Nanobody variants against a tetratricopeptide repeat protein

This site on a tetratricopeptide repeat protein from Pseudomonadota poses a mixed chemical problem. Its helices and loops set charged and polar groups beside nonpolar ones, so a binder must cover greasy surface without stripping water from polar groups it cannot pair with. The binder here is a nanobody (VHH). All structures are predicted, and every outcome rests on a computed interface score rather than a measurement.

Target sequence: MLWLALLASQAAPSSPCQYDRARLLALDQNAFDQDMTGGWRKLEEDGCEAEAADLVRDWRVAHNARDSILFWHEGQLRADLGQTEKAIALFRQSYKSVKQDHGMGWNFYVDGTIAFLRRDHAAFDAAKTKLAALPRPANFTFEGPDGKPVPVKWPLNMNVLEGLSRCWDKSYKIAYACATPLMRIKAPDPK

Starting nanobody: QWQLVESGGGLVQAGGSLRLSCTASGFTVSKKAMGWYRQTAGNEREWVALITIFGITIYADSVKGRFTISRDNAKNTVYLQMNSLKPEDTAVYYCTANKGRFEVGVDGLYWGQGTPVTVSS

The predicted pose of the binder on its target:
């Protein structure tokens, strides 16, 4: 009785990363990838990053899904785990064709992220310069939860590269969290 | 369902102080990058402050040294302490949480309802 009670009170320090695999694999892509309280994100929030990465892979395979964002999210989880070469391979699979990218600079952002992981500051600066040179589309905004436009800094994802630069000496997990805000605060890239 | 609820706005004299609160439900504030934005009448929303999941704080130049973002994990609450307030700080202040990733167009921000702050001269 006392021994079991002590185990119960102390066993809660790190529970196994258990989840209902059948339920999560049955989710459609939006529920799996974009629900802040569900899908793979719940596992990540609970500190179960390896299980989350494996689940994203398994969901992609089970659904024959090839969307760039799923490779990207799986790659980010591998990068957070320090699995740099796996992360780079997955990030390379997130590249978009010219048609899919619509001039939004996704591939330059991927290039900069890979350069960070390779600790290649020259390639990182080159990627930032290319992204910064991208022309802003007219009337570019996103809709906020109140239905009103949220001004988004152009170019897209420069905020993340600026964070990686700010926290260059940190792991990807820490440096990614140093991202700058999405609005108005923008220093141009150096020439 | 998760929500962000701001409070603590009001009318204050220039040079005064105000503390805004943002209580989250449906998620843990220490597990998300939390921030504050503000919007003046007729203008776009502007970023004010950010606290990362690792506790790194970042501020807009216009508020650096006057504003402090902090969090109380036990209350699941983020604060914005605003000191030395100026009339140009008059705005509706919004609490935000990142959806775990910062990439625009795939992930985004969760927004609170806003709390108005008026700084009179």
């Amino acid at each position: 009785m006392l021994w079991l009670a002590l185990l119960a009170s102390q066993a809660a320090p790190s529970s196994p990363c258990q989840y209902d695999r059948a339920r999560l694999l049955a989710l459609d892509q939006n529920a799996f990838d974009q629900d802040m309280t569900g899908g793979w994100r719940k596992l990540e929030e609970d500190g179960c990053e390896a299980e989350a990465a494996d689940l994203v892979r398994d969901w992609r395979v089970a659904h024959n899904a090839r969307d760039s964002i799923l490779f990207w999210h799986e790659g980010q989880l591998r990068a957070d785990l320090g699995q740099t070469e796996k992360a780079i391979a997955l990030f390379r699979q997130s590249y978009k064709s010219v048609k899919q990218d619509h001039g939004m600079g996704w591939n330059f952002y991927v290039d900069g992220t890979i350069a960070f992981l390779r600790r290649d500051h020259a390639a990182f600066d080159a990627a930032k310069t290319k992204l910064a040179a991208l022309p802003r589309p007219a009337n570019f905004t996103f809709e906020g939860p109140d239905g009103k436009p949220v001004p988004v800094k152009w170019p897209l994802n420069m905020n993340v590269l600026e964070g990686l630069s700010r926290c260059w000496d940190k792991s990807y997990k820490i440096a990614y969290a140093c991202a700058t805000p999405l609005m108005r605060i923008k220093a141009p890239d150096p020439k | 369902q998760w929500q962000l609820v701001e409070s603590g706005g009001g009318l204050v004299q220039a040079g005064g102080s105000l503390r805004l609160s943002c209580t989250a439900s449906g998620f843990t504030v220490s597990k998300k990058a939390m921030g504050w934005y503000r919007q003046t009448a007729g203008n776009e929303r502007e970023w004010v402050a950010l606290i990362t999941i690792f506790g790194i704080t970042i501020y807009a130049d216009s508020v650096k040294g006057r504003f402090t973002i902090s969090r109380d994990n036990a209350k699941n609450t983020v604060y914005l302490q605003m000191n030395s307030l100026k009339p140009e700080d008059t705005a509706v202040y919004y609490c935000t949480a990142n959806k775990g990733r910062f990439e625009v167009g795939v992930d985004g921000l969760y927004w609170g309802q806003g709390t108005p702050v008026t700084v009179s001269s």

Numbering runs sequentially along each chain and follows no antibody scheme. Each mutant is built on, and compared with, the best design so far, called the incumbent. All substitutions are in the nanobody.

1. F54W enlarges a CDR2 ring that rests against K173, I174 and A177 on a target helix. Predicted affinity is lower, and F54 stays. The mutant has no reliable pose, so it is only an inference that the indole is too large for this surface.

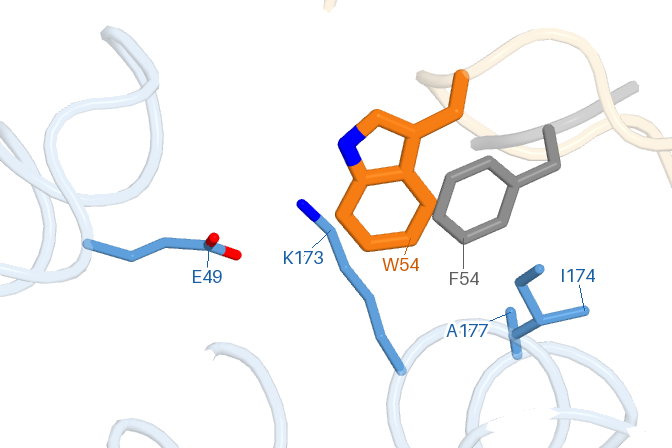
F54W beside target E49, K173, I174 and A177, with the old side chain in gray, the new one in orange and target residues in blue. Here and below, any dashes link polar atoms that lie close in one sampled model; some don't hold up in repeat predictions, and the text doesn't count them.

2. I56F puts an aromatic ring in place of a CDR2 isoleucine that contacts target C178. The mutant is inferior by the score and is dropped. Its binding mode is uncertain, but a flat ring may fit poorly where a compact, branched chain sits.

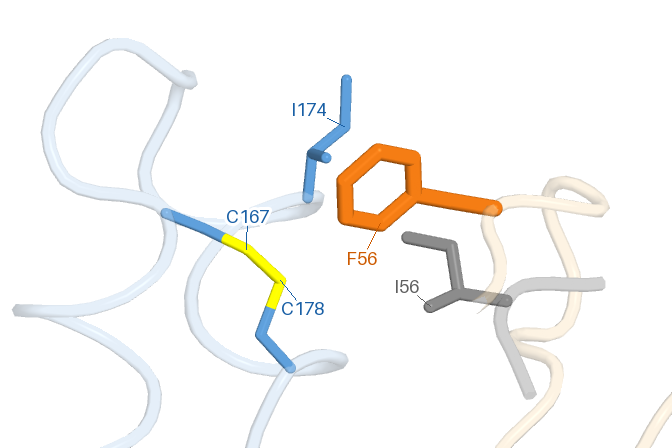
I56F with target C167, I174 and C178.

3. K32Y replaces a CDR1 lysine that has no consistent target contact. The substitution is expected to enhance affinity and joins the incumbent. Y32 lies against target E45 and hydrogen-bonds to it. The rigid ring probably holds its donor in place better than flexible lysine can.

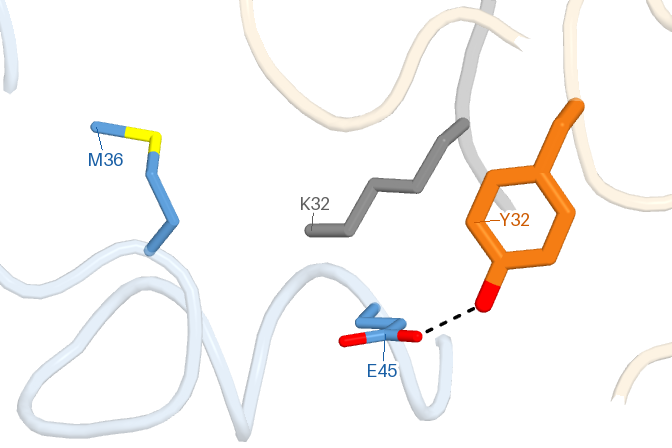
K32Y with target M36 and E45.

4. I56L keeps the volume of the side chain against target C178 but moves its branch point. Predicted affinity is much lower, so I56 remains. No dependable complex emerges. Since phenylalanine also loses, isoleucine's particular shape seems to matter beyond its hydrophobicity.

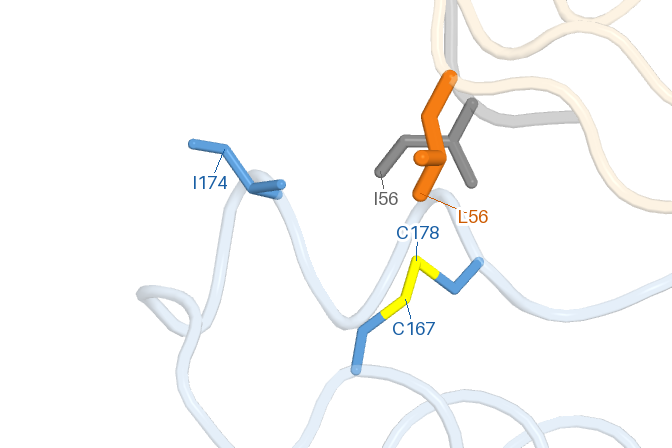
I56L near target C167, I174 and C178.

5. I58L makes the same isomer swap at a CDR2 position touching target R166 and C178. By the score it is inferior, and it is not kept. Leucine retains C178 but loses R166, while contacts from binder E44 to target P151 and binder V104 to target F142 also disappear. The altered branching may change how the nanobody sits.

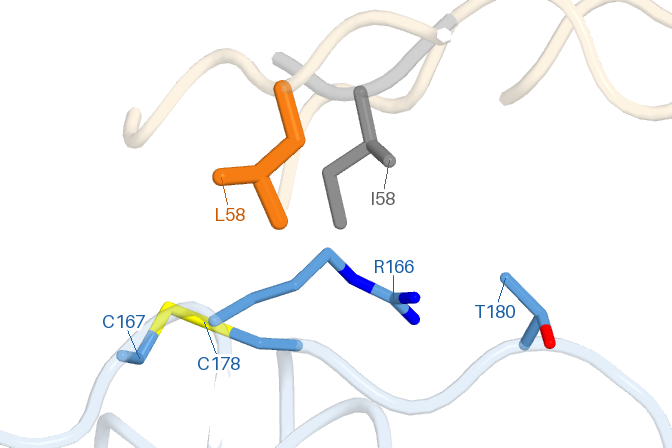
I58L with target R166, C167, C178 and T180.

6. I58W brings a bulky indole to that contact with target R166 and C178. This is expected to reduce affinity sharply, and the incumbent stands. The nanobody cannot be placed with confidence, plausibly because the ring system has too little room.

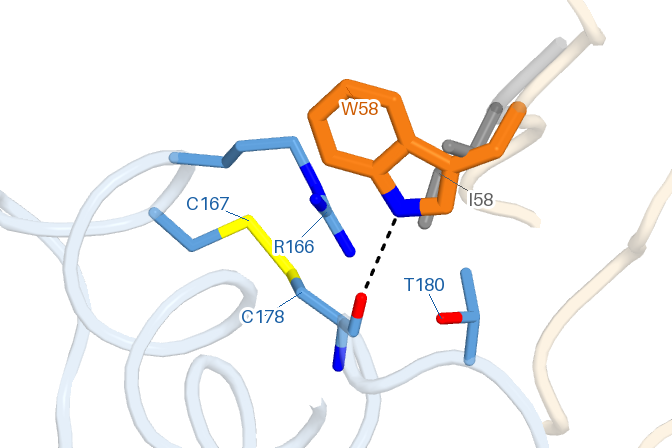
I58W beside target R166, C167, C178 and T180.

7. T52I removes the hydroxyl from a CDR2 residue lying against target A177 and adds nonpolar bulk. The mutant is far inferior by the score and is set aside. Its contacts are uncertain, but the position may need a polar group or lack space for a larger branched chain.

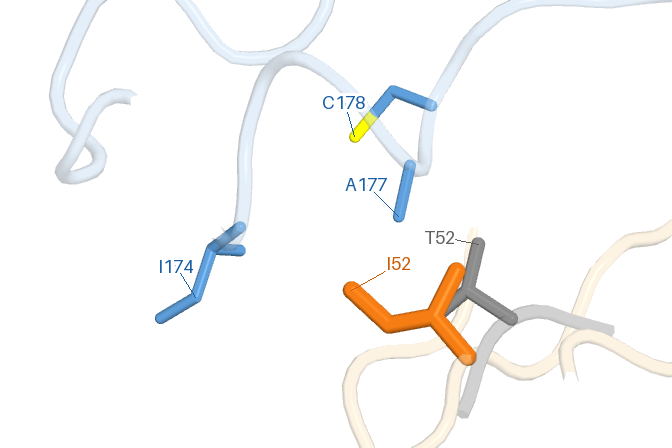
T52I with target I174, A177 and C178.

8. I58T keeps the beta branch of the residue touching target R166 and C178 but makes it smaller and polar. Predicted affinity is lower, leaving I58 in place. Threonine only grazes target R166 and C167. Binder L50 gains target C178, but packing of binder Y32 on target E45 and binder E44 on target P151 is lost. Taken with leucine and tryptophan, this suggests that the position needs both isoleucine's nonpolar volume and its shape.

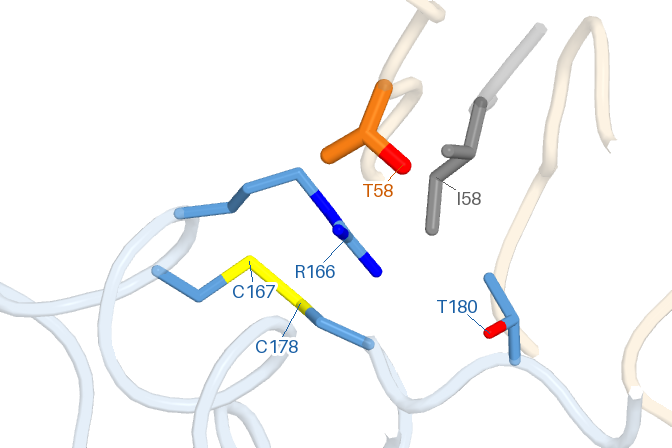
I58T near target R166, C167, C178 and T180.

9. E103Q neutralizes a CDR3 glutamate that hydrogen-bonds to target W72, Q76, Y109 and Y176 and also contacts N157. Predicted affinity is about the same, and the incumbent is retained. The pose shifts, leaving glutamine without those bonds and only brushing target N159, V160, Y176, T180 and L182. Binder R101 also loses packing. New framework contacts may compensate: R45 forms a backbone hydrogen bond with target I185, and W47 meets target P181.

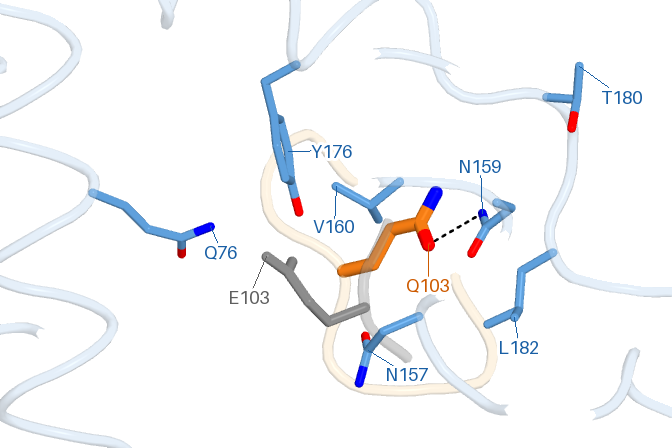
E103Q among target Q76, N157, N159, V160, Y176, T180 and L182.

10. K99N shortens and neutralizes a CDR3 lysine that forms a salt bridge with target E45. A large reduction in affinity is expected, so K99 stays. There is no trustworthy pose to inspect, but loss of the charge pair is the likely cause.

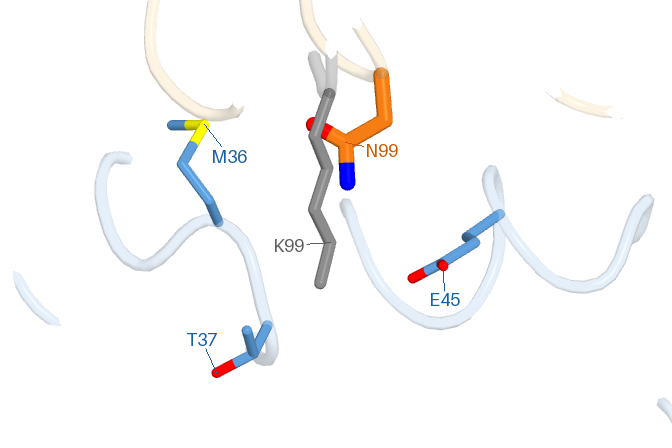
K99N with target M36, T37 and E45.

11. T52N exchanges the threonine against target A177 for an amide-bearing residue. Predicted affinity is much higher, and this mutant becomes the incumbent. N52 keeps the contact and adds a hydrogen bond to the A177 backbone, while binder W47 settles against target P181. The amide probably reaches a partner that threonine misses and isoleucine's side chain cannot bond to.

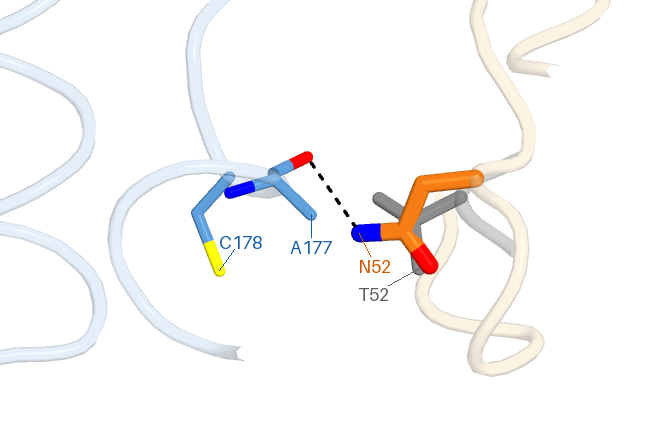
T52N beside target A177 and C178.

12. R101L replaces a CDR3 arginine that forms salt bridges with target E44 and D80 and lies along Q76 and Y176. The score rates it far inferior, and R101 is kept. Leucine holds only Y176, and the pose shifts. Binder F102 gains target W40 and Q76 at the expense of N159 and A179, and binder E103 pairs with target R41. These new contacts apparently cannot replace the arginine's charge pairing.

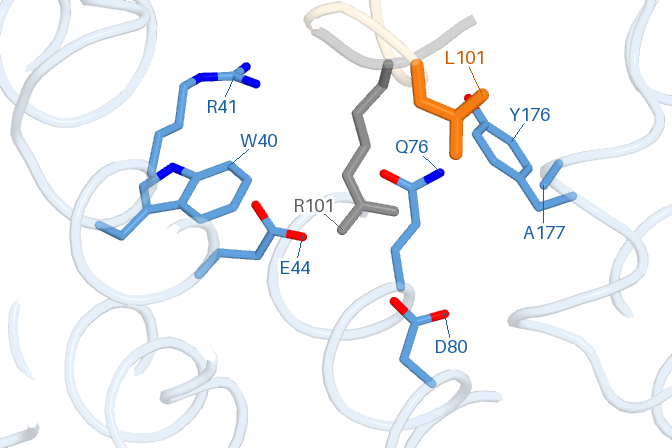
R101L among target W40, R41, E44, Q76, D80, Y176 and A177.

13. L50K, R101D and G108D come together. L50 in CDR2 contacts target P181, R101 pairs with target E44 and D80, and G108 in CDR3 skims target M36. Predicted affinity is far lower, and none is carried forward. The complex is not reliably modelled. An aspartate facing the target's acids would probably be repelled, but no single substitution can be assigned the blame.

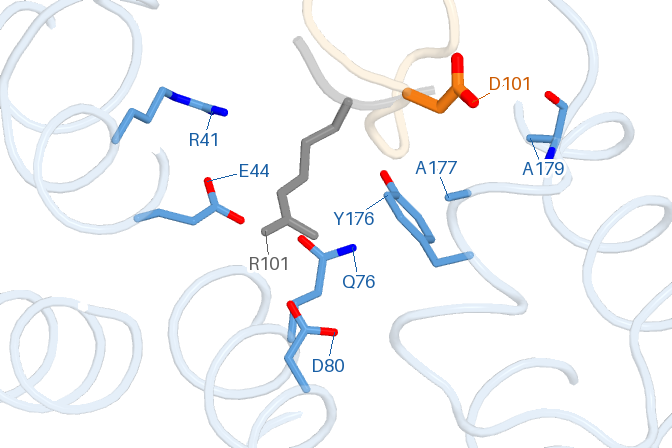
R101D among target R41, E44, Q76, D80, Y176, A177 and A179.

14. G108W adds a large side chain where glycine scarcely reaches target M36. The mutant is roughly level by the score, so the incumbent stays. Tryptophan covers target M36, A187 and P188, and binder L109 gains target P181. Binder W47, I58 and V106 lose target P181, T180 and V150 respectively, so gains and losses may cancel.

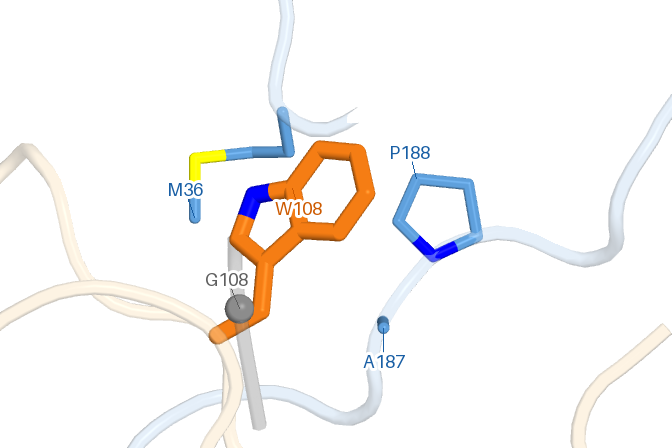
G108W with target M36, A187 and P188.

15. F102W enlarges a CDR3 residue whose ring meets target Y176, A179 and T180 and whose backbone hydrogen-bonds to N159 and Y176. Little change in affinity is expected, and F102 remains. Tryptophan adds target V160, P181 and a bond to the Y176 backbone, but loses the N159 bond. The site seems to accommodate either ring.

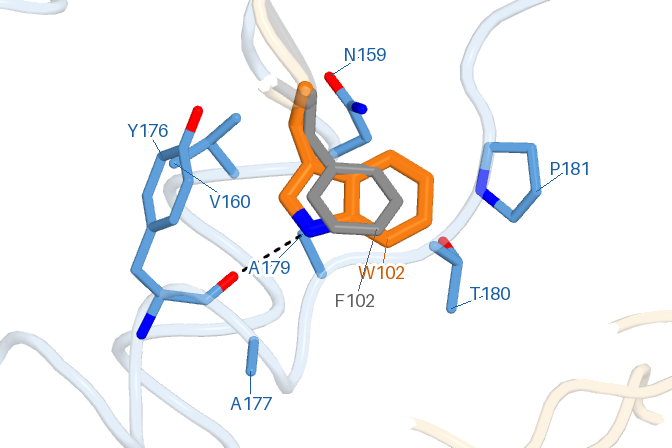
F102W among target N159, V160, Y176, A177, A179, T180 and P181.

16. E103D, D107G and G108W alter CDR3 together. E103 hydrogen-bonds to target W72, Q76, Y109 and Y176, D107 lightly touches target M36 and P145, and G108 grazes M36. The combination is superior by the score and becomes the incumbent. D103 keeps those bonds and adds one from its backbone to Y176. W108 rests on M36, G107 brushes target M36 and M183, and binder V106 loses M183. The shorter acid may draw the loop closer, and glycine may help it accommodate tryptophan. G108W alone is neutral and the other substitutions are not tested singly, so the gain belongs to the set.

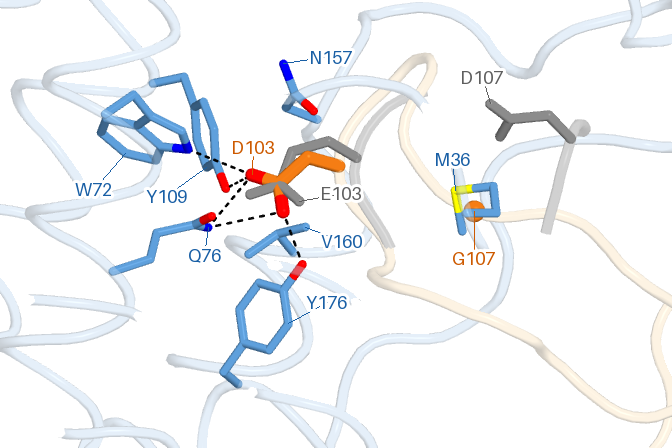
E103D and D107G with target M36, W72, Q76, Y109, N157, V160 and Y176.

The best design in the series carries K32Y, T52N, E103D, D107G and G108W. Its predicted affinity is much higher than that of the start, and its interface is modelled with confidence.

Final nanobody: QWQLVESGGGLVQAGGSLRLSCTASGFTVSKYAMGWYRQTAGNEREWVALINIFGITIYADSVKGRFTISRDNAKNTVYLQMNSLKPEDTAVYYCTANKGRFDVGVGWLYWGQGTPVTVSS

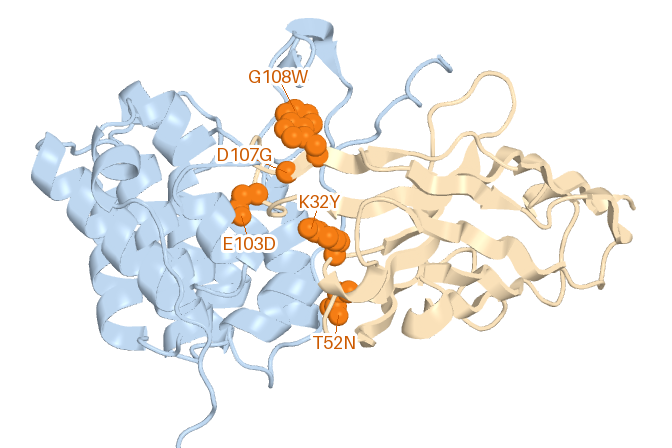
The whole final complex, with the target in pale blue, the nanobody in pale orange and side chains that differ from the start as orange spheres.

Against this target, the predictions favor a closely fitted CDR2. F54, I56 and I58 cover the target surface around I174, A177, C178 and R166, and asparagine at binder position 52 bonds to the A177 backbone. Facing the target's acids, they favor long cationic side chains, with K99 paired to E45 and R101 to E44 and D80, plus a tyrosine at binder position 32 that also engages E45.

Elsewhere in CDR3, either phenylalanine or tryptophan suits position 102. An acid at 103 bonds to target W72, Q76, Y109 and Y176, although glutamine scores similarly in a shifted pose. Aspartate there is favored in combination with G107 and W108. The predictions argue against larger rings at 54, 56 or 58, leucine at 56 or 58, threonine at 58, isoleucine at 52, and removing the positive charge at 99 or 101.